The target is a capsid protein from Lactococcus, possibly a single domain of it.

Target sequence: MANDFLECLTTSINDIPGLKMKAVMNYPDETESLGVYALPGGRISGGDMLGRVKMTLNFEIAIHTKSIEIANNTMWEISKVLGDLSLDIPSQNGSYEFESLEPEAPSLNERDEKGWYLFILDLTATIITNKGEIANG

Starting binder sequence: SRVRVELGANTTVTVRLDDQTAVFTVRQILGDIYEVEARATDGDDEWDGDTFFTTATNLRAFLEGLLNNELAFRHYVRRQRERSLRRQ

Predicted starting complex, target first:
Amino acid sequence: MANDFLECLTTSINDIPGLKMKAVMNYPDETESLGVYALPGGRISGGDMLGRVKMTLNFEIAIHTKSIEIANNTMWEISKVLGDLSLDIPSQNGSYEFESLEPEAPSLNERDEKGWYLFILDLTATIITNKGEIANG
Amino acid sequence: SRVRVELGANTTVTVRLDDQTAVFTVRQILGDIYEVEARATDGDDEWDGDTFFTTATNLRAFLEGLLNNELAFRHYVRRQRERSLRRQ
Repeated sequence: MANDFLECLTTSINDIPGLKMKAVMNYPDETESLGVYALPGGRISGGDMLGRVKMTLNFEIAIHTKSIEIANNTMWEISKVLGDLSLDIPSQNGSYEFESLEPEAPSLNERDEKGWYLFILDLTATIITNKGEIANG
Repeated sequence: SRVRVELGANTTVTVRLDDQTAVFTVRQILGDIYEVEARATDGDDEWDGDTFFTTATNLRAFLEGLLNNELAFRHYVRRQRERSLRRQ
């Protein structure tokens, strides 16, 4: 079975009460939108040579909007929820065990000439993968 | 139509837009875990990117995102150039 962390992360974001827009698993498009996607930078930090690997994975959340108020409110609320010490993002298919997620502070990355803001929020997740994810005979 | 990525044991994926190019050399190392070496160019500038580990699902989503969304690719190249400069 495939590792479903990105899907579970996206669902956890979309379960935050009061969000103004639904996050998609992609970079935002040219309209007002919220995206969640993988970044380079994952590392392996340990593992059981017979099965399980502890690793970090990097992600970014980005919001594209003309409203600095929407950008700030959305991204800081997401950061607050994802930075809660009690956060749990369990796998829905048993492909990983969740250990932790560390969000950075949201920041303005870019403002274009048409007045669109791009705010970003980088995340580092630590998970323990299950080698048995390859269930195929 | 949307470009899809199929991951093998050793795969090279190239993303190109205008003067920007990123090349990803992908190697399966353990089950669903992949090692990726990235390189990028932007005009006359060239830099070695990160070597990193990820899962097949994340890698497919990442590469297909870059292949199918010009804004995503331009953002990626900009961010990787910034990260490369900070490593020096």

All structures and effects on binding described here came from computation, and none was measured.

The first mutant changed the binder from T to G at position 51 and from R to K at position 78. T51, in a loop, had no steady contact, while R78, on the second helix, hydrogen-bonded to target N109 and formed a salt bridge with E110. Predicted binding was essentially unchanged, and the starting design remained the template for further substitutions. K78 kept the salt bridge without the hydrogen bond, suggesting that the bond mattered little.

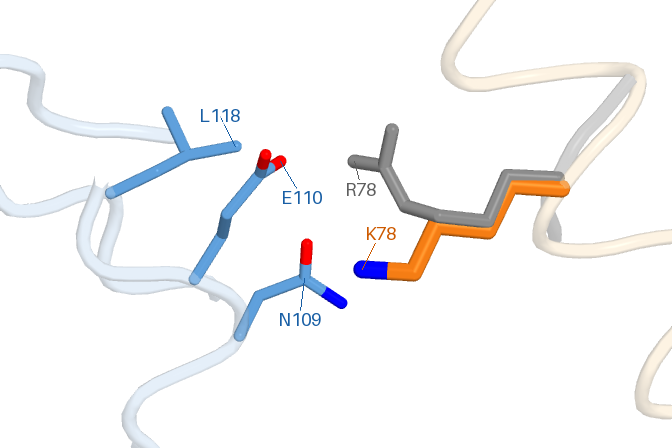
R to K at position 78 near target N109 and E110, with the old side chain in gray, the new one in orange and target residues in blue. These views use one predicted model apiece and draw its polar contacts as dashes; a bond that most other predictions lack is treated as absent in the text.

Next came D to E at position 32 and R to K at position 79. The loop residue D32 had grazed target A2 and N3, and R79, on the second helix, had formed salt bridges with E60 and D122. The modelled interface improved, and this mutant became the template. K79 retained both bridges and also packed against E60, E32 brushed M1, and binder T55 gained contact with target L57. Lysine may fit this acidic pair well, but the effects of the two substitutions could not be separated.

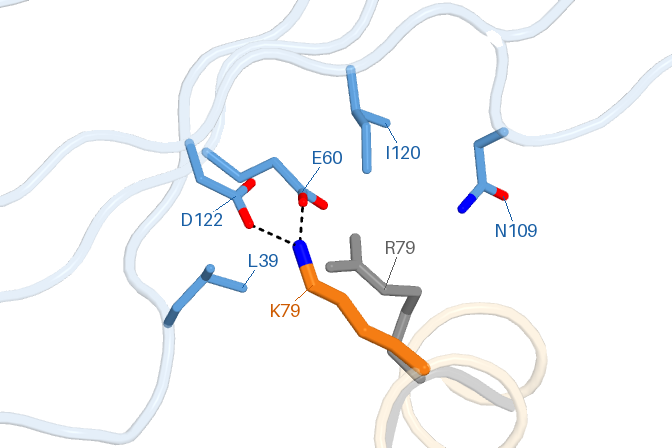
R to K at position 79, with target E60, D122 and their neighbors.

Another mutant combined F to M at position 53 with L to F at position 71. F53, on the fifth strand, had made a backbone-to-backbone hydrogen bond with target G42 and packed against I44; L71, on the second helix, had rested on Y27. Predicted binding was much weaker, and both substitutions were dropped. M53 preserved the old contacts, whereas F71 lay against H64 and L118 instead of Y27. That shift may have been costly, although the methionine could not be excluded as a cause.

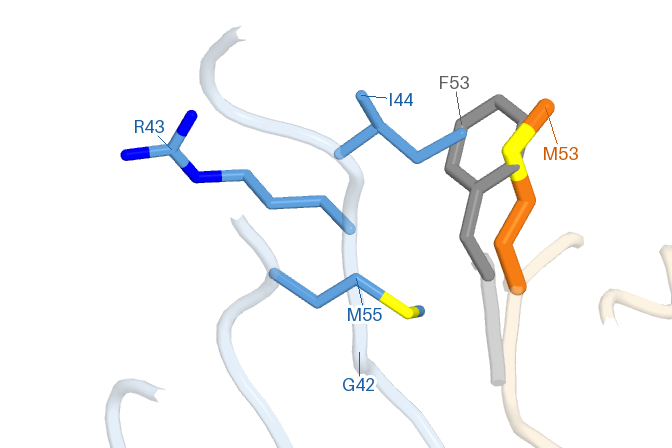
F to M at position 53, beside target G42, R43, I44 and M55.

The leucine resting on target Y27 was then replaced alone, by L to R at position 71. The result was a predicted gain, and the arginine entered the template. R71 packed along Y27, D29 and E30 and hydrogen-bonded to the backbone of P28 and D29. Arginine plausibly suited this acidic loop because its aliphatic stem could cover the aromatic ring while its positive tip reached backbone carbonyls.

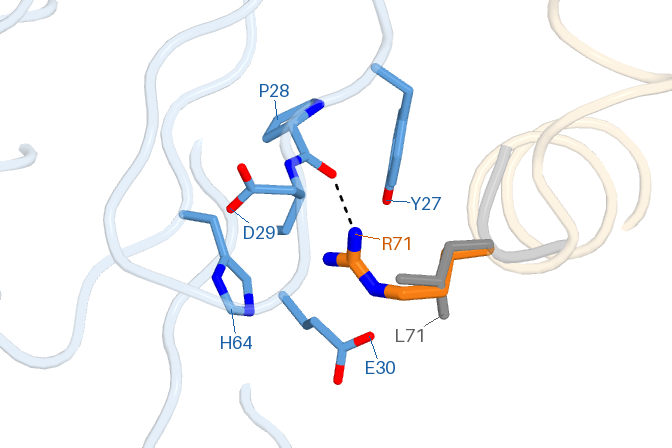
L to R at position 71, with target Y27 through E30 and H64.

T to S at position 57 was paired with the reversal, R to L at position 71. T57, on the first helix, had only skimmed target A2 and N3, while R71 had held the Y27 to E30 loop. The modelled interface was about as good as before, so the template stood. L71 kept the packing but lost the hydrogen bonds, and S57 packed against N3 and bonded to its backbone. One change may have offset the other, or the advantage of arginine may have been modest.

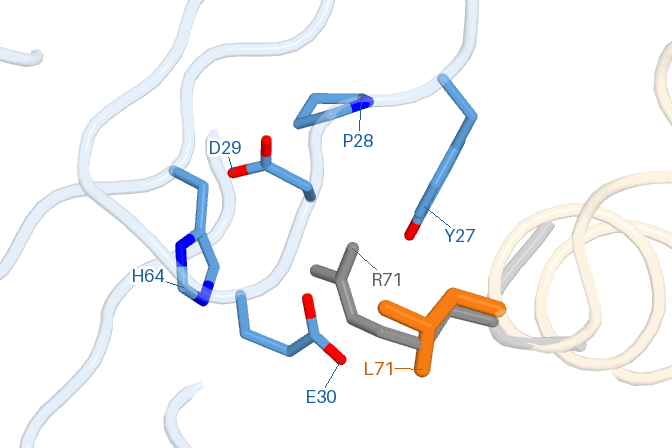
R to L at position 71, alongside target Y27 through E30 and H64.

Two neighbors on the fifth strand were changed together, F to R at position 53 and T to H at position 54. F53 had engaged target G42 and I44, and T54 had lightly touched M55 and L57. The pair was predicted to weaken binding greatly and was discarded. R53 kept the contacts of phenylalanine, and H54 packed on L57 and bonded to the backbone of L39. However, binder T55, N58 and R78 lost packing against L57, A38 and E110, respectively. The bulkier histidine may have displaced its neighbors, or the arginine may have been unwelcome near target R43.

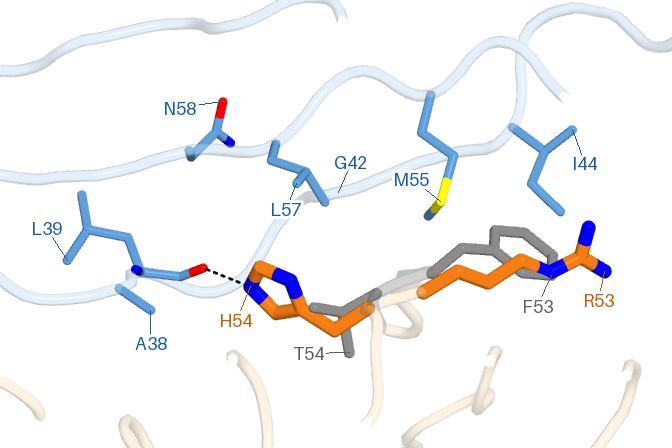
F to R at position 53 and T to H at position 54, near target L39, G42, I44 and L57.

The same sites, one against target G42 and I44 and the other close to M55 and L57, next received F to I at position 53 and T to D at position 54. Predicted binding held steady, and neither substitution was adopted. I53 retained the backbone bond and spread its packing over G42, R43, I44 and M55, while D54 remained peripheral. Binder T55 traded L57 for M55, and F62 and R78 each lost some packing. An aromatic ring was evidently not essential at position 53.

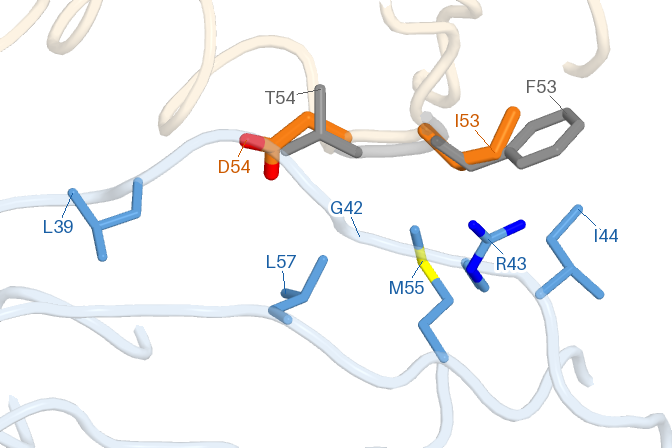
F to I at position 53 and T to D at position 54, with target G42 through I44, M55 and L57.

I to P at position 33 was tested with R to A at position 78. I33, on the third strand, had packed against target V53, and R78 had engaged N109 and E110. The modelled interface deteriorated sharply, and the template was retained. Neither new residue made a steady contact. Proline lacks a backbone NH and often disrupts strands, making it a likely cause, though this mutant alone could not apportion the loss.

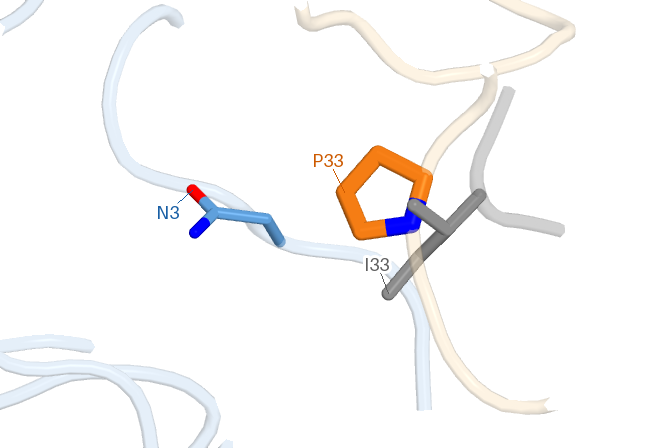
I to P at position 33, with the old binder laid onto the new pose and target N3 drawn.

A single substitution, T to A at position 54, shortened a side chain that only grazed target M55 and L57. It brought a predicted loss and was not kept. A54 still brushed M55, but binder T55 lost contact with L57 and F62 with L39. Threonine favors strand conformations and may have helped to position the surrounding residues.

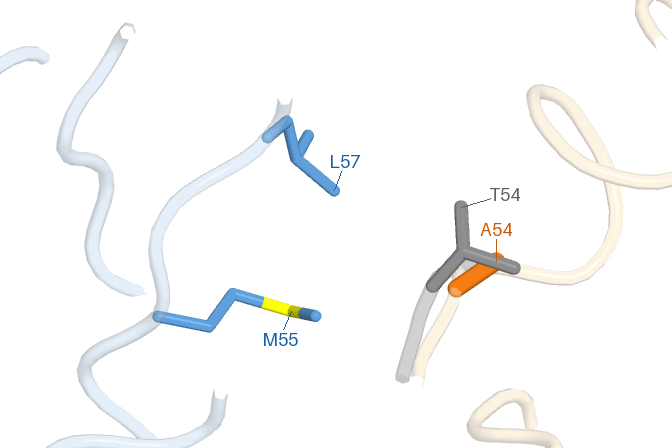
T to A at position 54, next to target M55 and L57.

The following mutant carried N to Y at position 58 and K to R at position 79. N58, on the first helix, had packed against target A38 and F59, and K79 had bridged E60 and D122. This combination was expected to reduce affinity substantially and was set aside. R79 maintained both salt bridges. Y58 kept F59 but exchanged A38 for L57, which binder T55 no longer touched. Since arginine had been tolerated in the starting design, crowding by tyrosine seemed the likelier main cause.

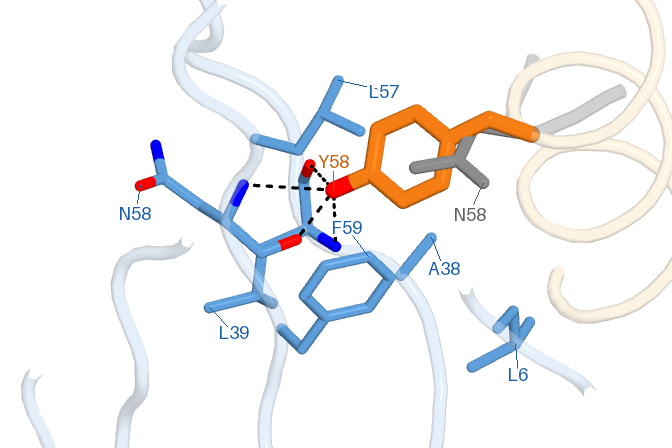
N to Y at position 58, among target A38, L57, F59 and nearby residues.

F to I at position 52 removed a ring on the fifth strand that had lain over target P40 and G41. Predicted binding became far weaker, leaving the template as it was. I52 touched the same residues, so the contacts alone did not explain the drop. A flat ring may cover proline and the exposed glycine backbone better than a branched side chain does.

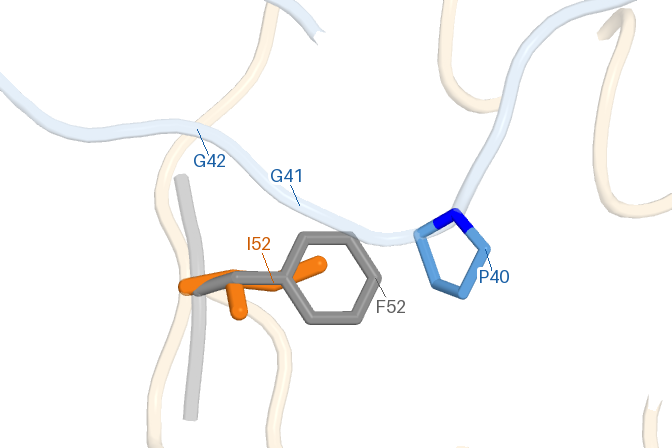
F to I at position 52, against target P40, G41 and G42.

Q to S at position 28 accompanied A to W at position 72. Q28, on the second strand, had no steady target contact, and A72, on the second helix, had touched Y27. There was no appreciable predicted change, and neither was carried forward. S28 stayed clear of the target. W72 reached Y37 as well as Y27, but binder F62 lost A38 and L39, which may have cancelled any benefit.

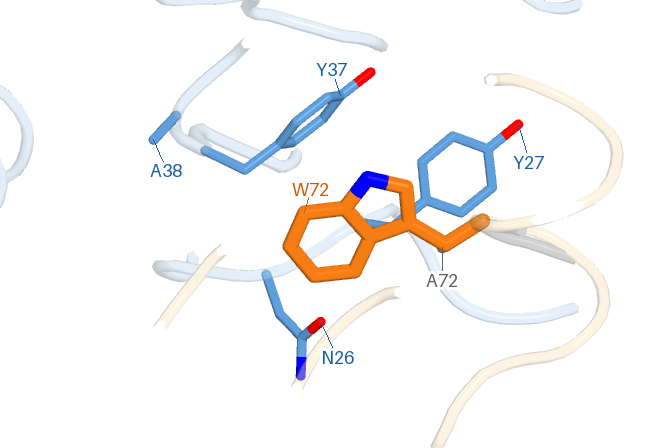
A to W at position 72, with target N26, Y27, Y37 and A38.

F to W at position 62 enlarged a ring on the first helix that had packed against target A38, L39 and P40. The substitution was predicted to weaken binding and was rejected. Of those partners, W62 retained only P40, suggesting that the larger indole could not settle into the space phenylalanine had occupied.

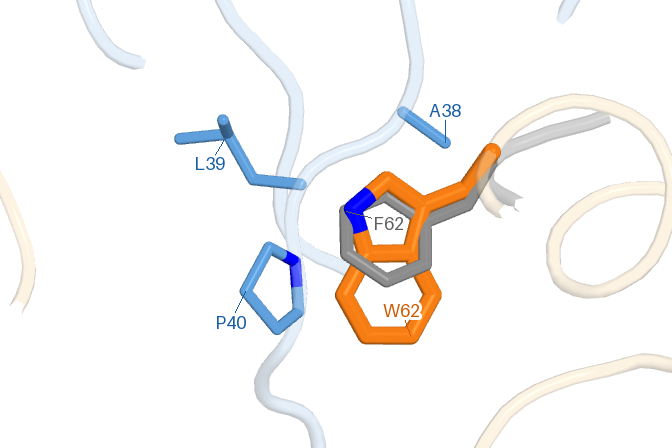
F to W at position 62, facing target A38, L39 and P40.

R to S at position 78 replaced the side chain that had hydrogen-bonded to target N109 and paired with E110. Predicted binding scarcely moved, and the template kept its arginine. S78 made no steady contact, so these polar interactions apparently contributed little, perhaps because water competed for them. This also pointed to the proline at position 33 as the main liability in the earlier mutant containing A78.

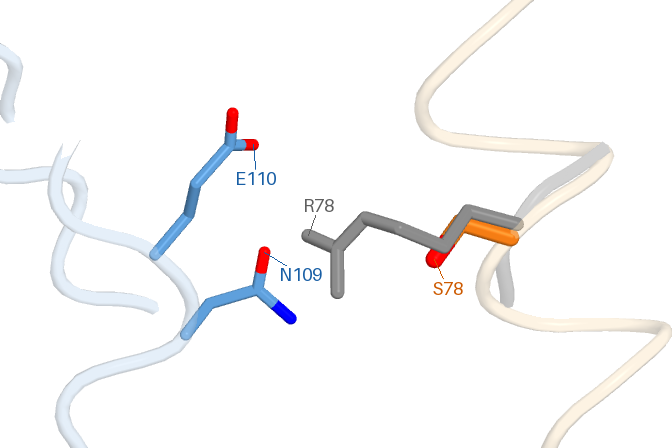
R to S at position 78, near target N109 and E110.

A to I at position 40 was combined with F to N at position 53. Binder A40, on the third strand, had no steady contact, while F53 had bonded to target G42 and packed against I44. The mutant was expected to enhance affinity and became the new template. N53 kept the G42 bond, packed against R43 and I44, and added a hydrogen bond to the I44 backbone. Binder I33 also reached I44, although T55, F62 and R78 lost some packing. The asparagine amide may have reinforced the backbone pairing, but I40, still away from the target, could have helped by stabilizing the fold.

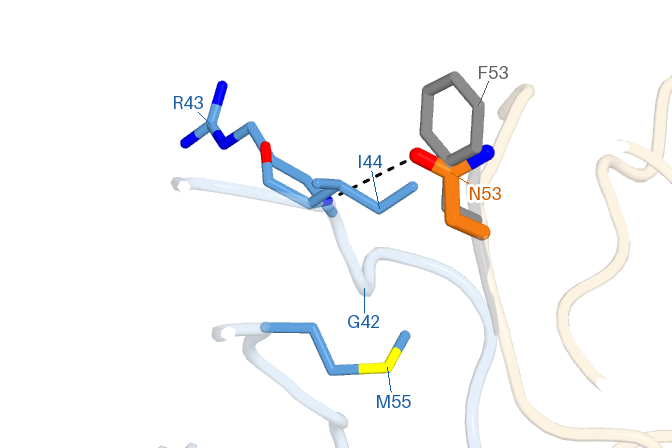
F to N at position 53, with target G42, R43, I44 and M55.

F to Y at position 52 added a hydroxyl to the ring that now covered target P40, G41 and G42. The modelled interface neither improved nor deteriorated noticeably, and phenylalanine was retained. Y52 still lay on P40 and G41, though not G42. Together with the isoleucine result, this suggested that the aromatic ring was the important feature.

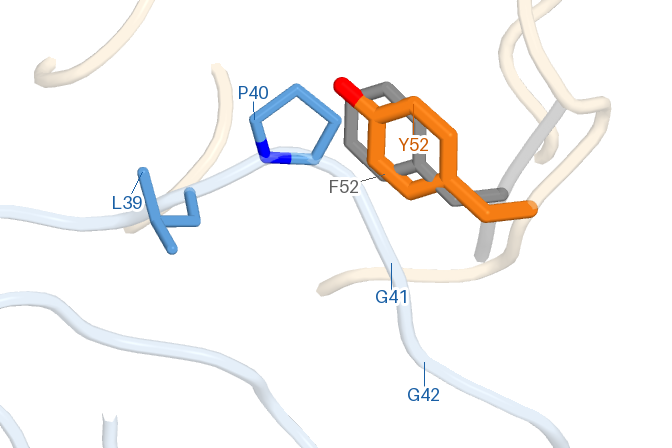
F to Y at position 52, over target L39 through G42.

The best design overall was the template carrying E32, I40, N53, R71 and K79, whose predicted binding was much stronger than that of the starting design and whose interface was modelled with confidence.

Final binder sequence: SRVRVELGANTTVTVRLDDQTAVFTVRQILGEIYEVEARITDGDDEWDGDTFNTTATNLRAFLEGLLNNERAFRHYVRKQRERSLRRQ

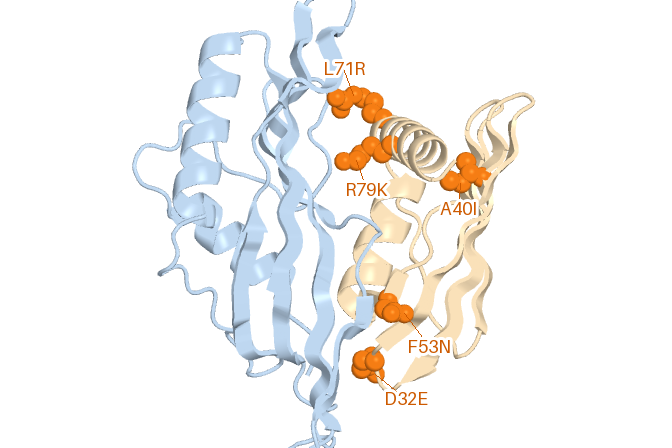
The final complex, with the target in pale blue, the binder in pale orange and side chains that differ from the start as orange spheres.

For this target, the predictions favored covering the A38 to G42 segment with aromatic rings: F or Y at binder position 52, and F rather than W at position 62. Position 53 bonded to the G42 backbone with every side chain tried, and asparagine, present in the best design, added a bond to I44. Isoleucine at position 33, threonine at 54 and a compact residue at 58 appeared worth preserving.

On the second helix, the predictions favored arginine at position 71 for the Y27 to E30 loop, while lysine at 79 paired with E60 and D122 in the best design. H75, against Y27 and E60, and Y76, against P40, also lined the interface but were never varied. The salt bridge from position 78 seemed dispensable. The clearest substitutions to avoid were I at 52, A at 54 and W at 62. P at 33, Y at 58, F at 71, M or R at 53 and H at 54 were also suspect, although each was tested only alongside another substitution.